Client: The target is a BAH domain-containing protein from Mesangiospermae: MAKTRPGIPTKTKTGKRDLESYTIRGTNKIVRVGDCVLMRPSDTGKPPYVARIEKIESDARNNVKVRVRWYYRPEESLGGRRQFHGAKELFLSDHYDVQSAHTIEGKCIVHSFKNYTKLENVGAEDYYCRFEYKAASGGFTQTELLCTANVRCLITRMISWYNVRGARTGIILLVWA

The starting antibody Fv, numbered sequentially along each chain, is: VH: QVQLQESGPGLVKPSETLSLTCTVSGFSVSPDYGHWVRQAPGKGLEWLGVISFDGLTNYNTPFTSRLTISVDTSKNQFSLKLSSVTAADTAVYYCAREYIFALRHWGQGTLVTVSS VL: EIVLTQSPDFQSVTPKEKVTITCRASQSVDYMLHWYQQKPDQSPKLLIKHADTLLSGIPSRFSGSGSGTDFTLTINSLEAEDAATYYCQQNFNGLWTFGQGTKLEIK

The two are predicted to dock like this:
């Protein structure tokens, strides 16, 4: 499937019924609101998209749809991947979407940065997030995850990097102290 | 199961370019980045630089003018070139894989001697 | 550049003793401090990541502690196989540095 364009409002459909869960087709795995999932892209050369399930709905024809909040890989962002981004790093975006539930390939875990650093091994389903991302503008917002000294230092360096690289693109800058 | 192996000439003449390749093999869990670290005989570890598999680099400050790290994803390799070498560049050179922000996997190391 | 200073440079120790190695950073590295063991003629081996997280397969006699600027590697009951050089390493700001090393020998 293909994502909607960032910044375009997602319409709410009438006549839908809320569901508590969905069983991934061909498996015994159950997803619920708040779970993170891998979703099949239309381009077979791309890795799966990562999303958080915000709502599960059945439409009037009993087709199951999911309202999702997209995670972005650093290479999917306007600023691209930088050397301080990890291979399993994701940004929690403000880009919401509605997709067919049958595009869900599996579950994944998006850890906090602190919990990720404690992992013994990183599986294919393990990711982490420490930044929020404004998908339409390319800017980043400061979150509670950014209160540690380590996180503050990384954001300060990243904001400085985006200022140099993004002067022509209108990238929205985070305010720092 | 991830394995790294350094390869390249063990002897390099002064003023020439030291060139090494790291071949990565084994179970492929998306590695964060590839690193080069060296150790002069009887001395400590010295970080040289890092490369992501999409080619983004960062080099230790003393080496920014002489060091080039590159990657060839089709061969699952990354490489080191250090120009204008002197006897001070004689060392064991290690490639290493960053995993969960630490150097989890290391090659066996290869000694490069800079001598006439 | 963040300089890491280890103490002591060298220590000769008796088996079963408790060994403590310190690493002091010239500025805060928060918890982005890692410990490596290097035996003679071998590659370094990661023991502890992020100050206190012990890697699988590393004996439980090894532990790490600290944050900010002051870090400690402890070997609670030394074994003969622990004779090696130990390095701390930080990656807080994208310019990675190692401490100068601490060599442990068995008496």

Consultant: All structures and effects on binding here are computed predictions, not measurements.

Client: The first trial puts phenylalanine in place of heavy-chain Ile100. What happens?

Consultant: This CDR-H3 isoleucine rests against the target's Tyr116, Thr117, Leu119 and Val122. Predicted binding is far weaker, and no reliable bound arrangement emerges. The ring is probably too bulky, and the starting design remains the current lead.

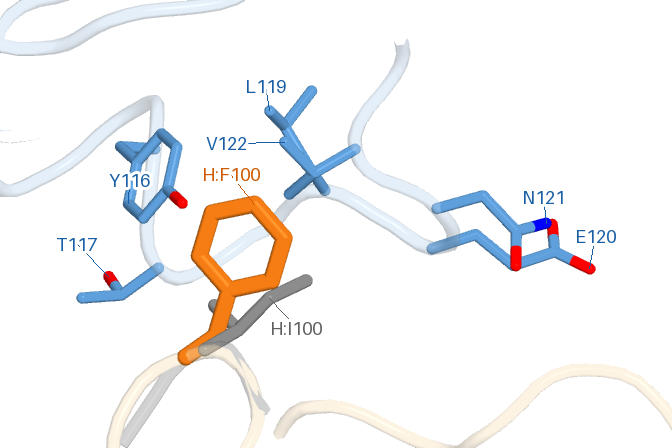
Phenylalanine (orange) in place of heavy-chain Ile100 (gray), overlaid on the earlier pose, with target Tyr116, Thr117, Leu119 and Val122 (blue). Throughout, dashed lines are the polar contacts of just the one model drawn; the text follows the consensus of the predictions, so the two can differ.

Client: What about serine in place of heavy-chain Asp54?

Consultant: The aspartate, in CDR-H2, only grazes target Arg81. This variant is predicted to bind more tightly and becomes the current lead. Serine also just grazes Arg81, but the antibody shifts and heavy-chain Leu56 meets that arginine. Heavy-chain Tyr33 loses its hydrogen bond to the target's Arg82 backbone, and light-chain Thr53 leaves target Lys118. The benefit may come from this repositioning.

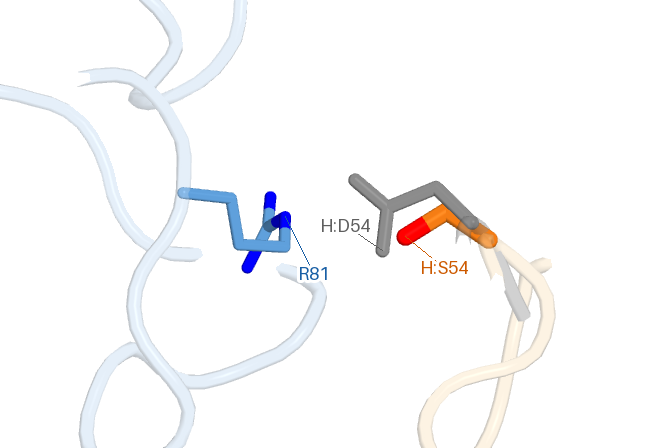
Serine in place of heavy-chain Asp54, with target Arg81.

Client: And proline in place of heavy-chain Ile100?

Consultant: Isoleucine still touches target Tyr116, Thr117, Leu119 and Val122. The predicted effect is strongly negative, with no dependable docking. Since phenylalanine also fares badly, this site seems to need isoleucine's shape, and proline may additionally distort the loop.

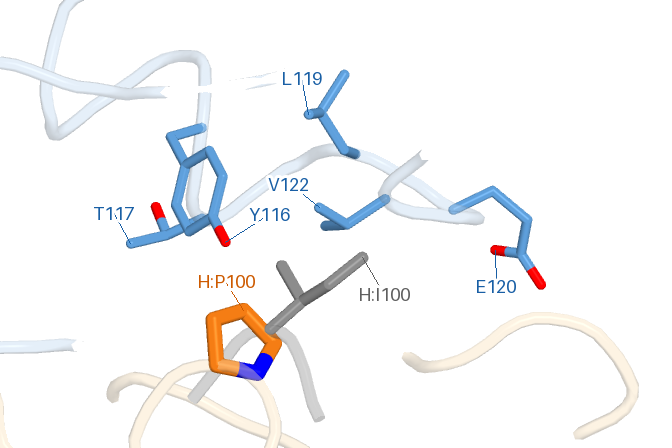
Proline in place of heavy-chain Ile100, with target Tyr116, Thr117, Leu119 and Val122.

Client: How does glutamine fare in place of light-chain Phe92?

Consultant: This CDR-L3 ring lies against target Thr148. Predicted binding is about the same, so phenylalanine stays. Glutamine finds no consistent partner, suggesting that the ring's contact contributes little.

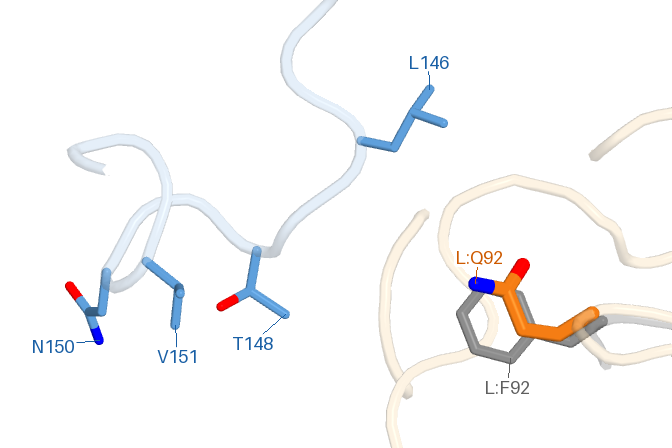
Glutamine in place of light-chain Phe92, with target Thr148 and Asn150.

Client: What of isoleucine in place of light-chain Asp30?

Consultant: That CDR-L1 aspartate has no stable contact with the target. The predicted effect is neutral, and the mutation is dropped. Isoleucine reaches target Thr148 and heavy-chain Phe53 meets target Ala87, but extra contact apparently need not mean extra stability.

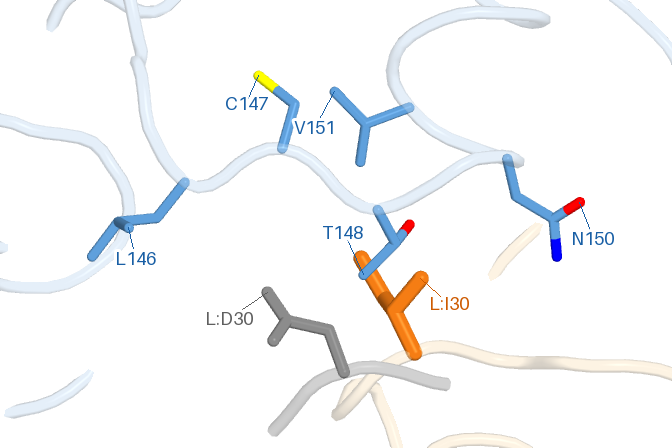
Isoleucine in place of light-chain Asp30, with target Leu146 and Thr148.

Client: And serine in place of light-chain Phe92?

Consultant: This removes the ring touching target Thr148. Predicted binding hardly changes, and the current lead stands. Like glutamine, serine makes no lasting contact, so the ring again looks dispensable.

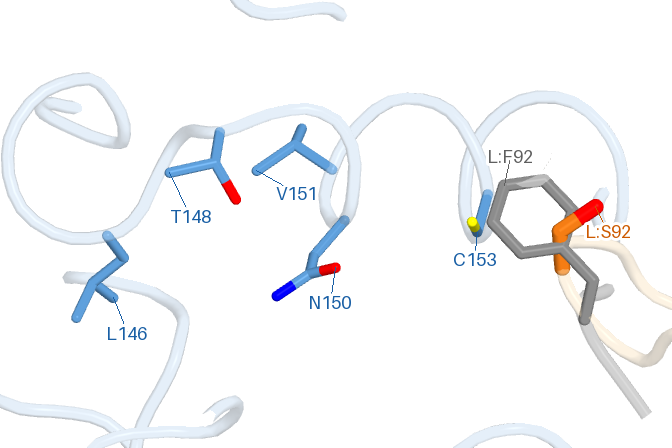
Serine in place of light-chain Phe92, with target Thr148, Asn150 and Cys153.

Client: What does aspartate do in place of heavy-chain Tyr33?

Consultant: The tyrosine, in CDR-H1, hydrogen-bonds to the backbone of target His85. The mutation is predicted to stabilize the complex and is carried forward. Aspartate merely brushes target Gln83, while heavy-chain Phe53 settles against target Arg81 and Ala87. A smaller side chain may let that ring approach, and negative charge may suit the target's nearby arginines.

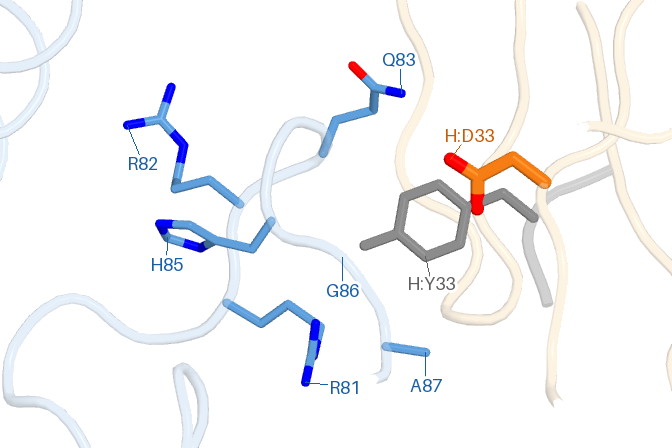
Aspartate in place of heavy-chain Tyr33, with target Arg81, Gln83, His85 and Ala87.

Client: And aspartate in place of heavy-chain Leu56?

Consultant: This CDR-H2 leucine lies along target Arg81, Arg82 and Gln83. The variant is predicted to bind much more weakly, so leucine stays. Of those partners, aspartate keeps only Gln83. Heavy-chain Asn58 loses Gln83, and light-chain Tyr31 and Met32 lose target Phe113, although light-chain Ser56 gains target Glu120. Leucine probably covers the nonpolar stretches of the target's long side chains, which a short, charged residue cannot do.

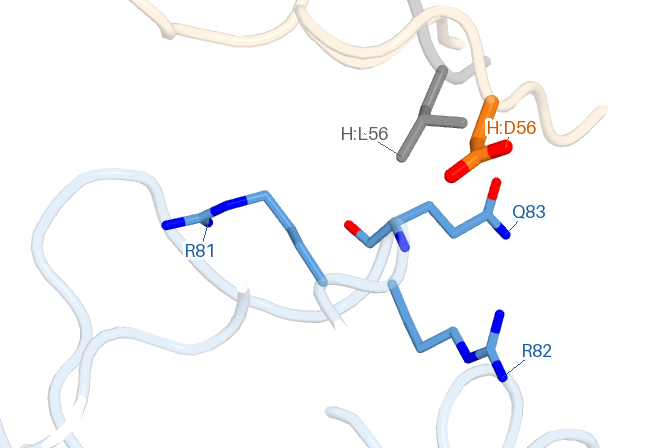
Aspartate in place of heavy-chain Leu56, with target Arg81, Arg82 and Gln83.

Client: How about histidine in place of heavy-chain Thr57?

Consultant: This CDR-H2 threonine scarcely reaches target Gln83. Predicted binding is essentially unchanged, and threonine is retained. Histidine's contact is just as faint, so the position seems peripheral.

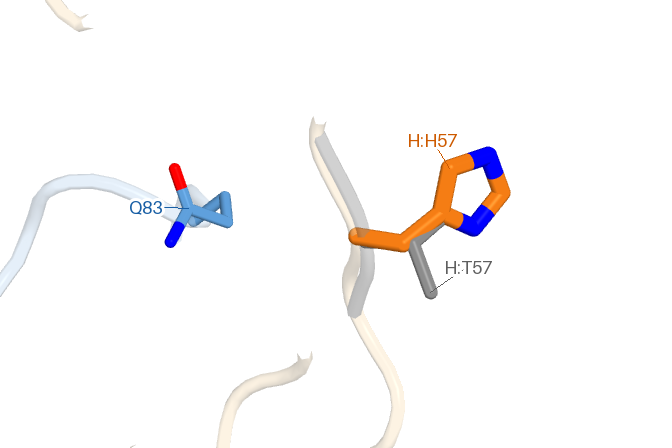
Histidine in place of heavy-chain Thr57, with target Gln83 and the earlier binder overlaid on the new pose.

Client: What follows from asparagine in place of light-chain His50?

Consultant: The CDR-L2 histidine sits against target Thr117. The predicted effect is negative, so the current lead holds. Asparagine hydrogen-bonds to Thr117's backbone and side chain, and heavy-chain Ile100 gains target Asn121, but light-chain Tyr31 loses target Phe113 and Thr117. The new bonds apparently cannot repay the lost aromatic packing.

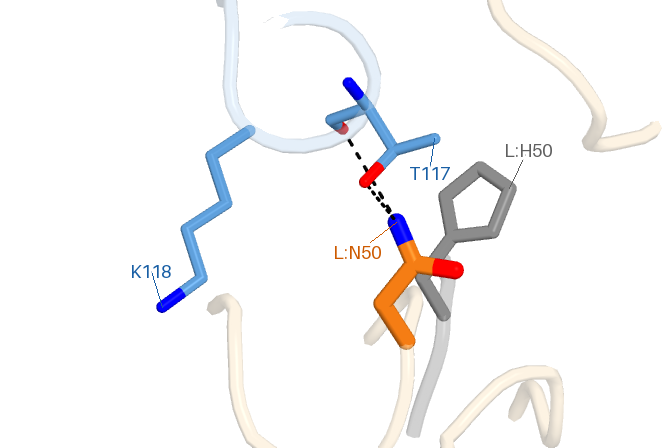
Asparagine in place of light-chain His50, with target Thr117 and Lys118.

Client: And glycine in place of heavy-chain Ser52?

Consultant: This CDR-H2 serine has no regular partner on the target. Predicted binding stays level, and glycine is not adopted. It has no partner either, but the antibody moves: heavy-chain Asp33 hydrogen-bonds to target Gln83, heavy-chain Asn58 meets target Arg165, and light-chain Phe92 trades target Asn150 for Arg157. These changes may balance out.

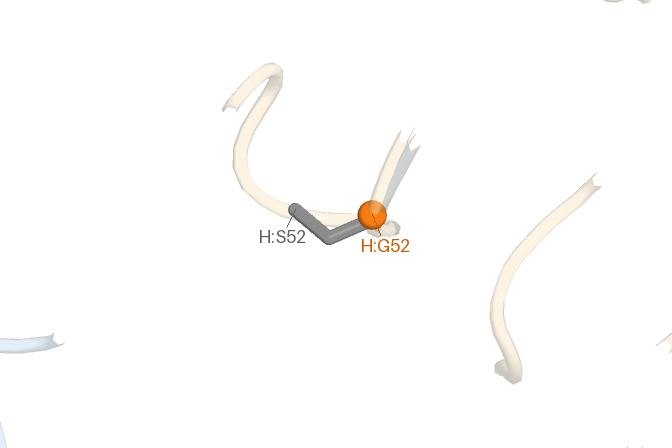
Glycine in place of heavy-chain Ser52, with the earlier binder overlaid on the new pose and no target residue close enough to draw.

Client: What about lysine in place of heavy-chain Pro31?

Consultant: The proline, in CDR-H1, contacts target Ala87. Predicted binding is stronger, making this the current lead. Lysine only skims Ala87, while heavy-chain Phe53 gains target Gly86 and light-chain Phe92 loses target Asn150. Removing proline may relax the loop and help the neighbouring Phe53 seat itself.

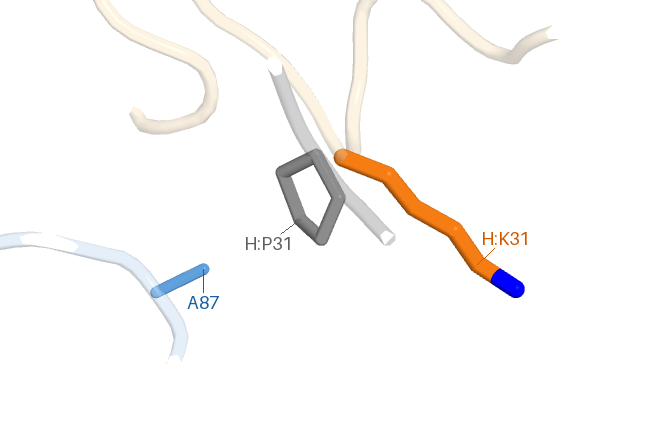
Lysine in place of heavy-chain Pro31, with target Ala87.

Client: And phenylalanine in place of light-chain Tyr31?

Consultant: This CDR-L1 tyrosine covers Phe113, Lys114 and Thr117 on a target helix. The predicted effect is negligible, so tyrosine stays. Phenylalanine keeps those contacts despite a shift in docking, suggesting that the hydroxyl adds little.

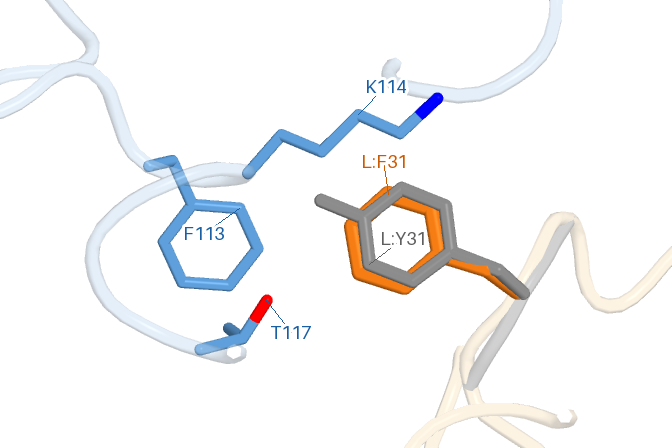
Phenylalanine in place of light-chain Tyr31, with target Phe113, Lys114 and Thr117 and the earlier binder overlaid on the new pose.

Client: What happens with lysine in place of light-chain His50?

Consultant: Histidine still leans on target Thr117. The mutation is predicted to destabilize the complex severely and is set aside. There is no trustworthy arrangement to inspect, but together with asparagine it suggests a preference for histidine's compact ring. The target's Lys114 and Lys118 might also repel the added charge.

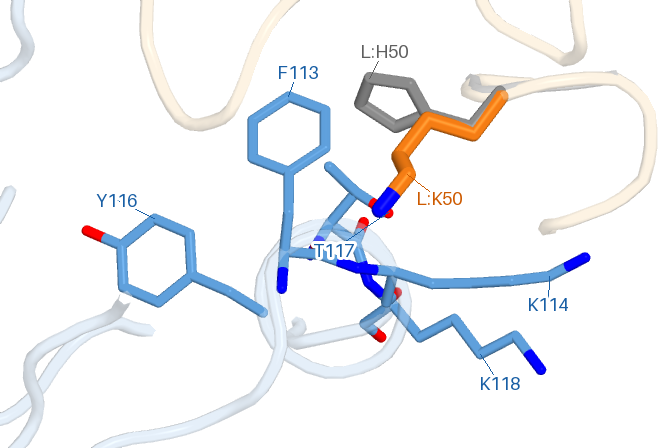
Lysine in place of light-chain His50, overlaid on the earlier pose, with target Lys114, Thr117 and Lys118.

Client: Which design comes out best overall?

Consultant: The one with lysine in place of Pro31, aspartate in place of Tyr33 and serine in place of Asp54, all heavy-chain mutations. It is predicted to bind far more tightly than the start, with a confidently modelled interface: VH: QVQLQESGPGLVKPSETLSLTCTVSGFSVSKDDGHWVRQAPGKGLEWLGVISFSGLTNYNTPFTSRLTISVDTSKNQFSLKLSSVTAADTAVYYCAREYIFALRHWGQGTLVTVSS VL: EIVLTQSPDFQSVTPKEKVTITCRASQSVDYMLHWYQQKPDQSPKLLIKHADTLLSGIPSRFSGSGSGTDFTLTINSLEAEDAATYYCQQNFNGLWTFGQGTKLEIK

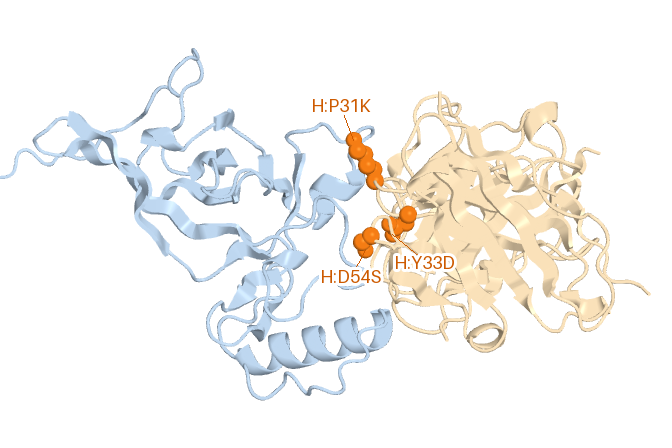
The final complex, with the target pale blue, the binder pale orange and side chains that differ from the start as orange spheres.

Client: So what does this target want from a binder?

Consultant: The predictions favor nonpolar and aromatic packing on the target's stretch from Phe113 to Val122. Heavy-chain 100 suits isoleucine, light-chain 50 suits histidine, and light-chain 31 accepts tyrosine or phenylalanine. Heavy-chain Tyr99 and Phe101 add packing, while Tyr99 and light-chain Lys49 hydrogen-bond to the target's backbone, though no trial tests these residues.

On the target's loop from Arg81 to Ala87, the predictions favor heavy-chain Leu56 and, apparently, a closely seated heavy-chain Phe53. Nearby, heavy-chain Lys31, Asp33 and Ser54 are preferred despite minimal contact, probably because they help position their neighbours.

They disfavor phenylalanine or proline at heavy-chain 100, aspartate at heavy-chain 56, and asparagine or lysine at light-chain 50. The mutations tried at heavy-chain 52 and 57 and light-chain 30 and 92 make little predicted difference.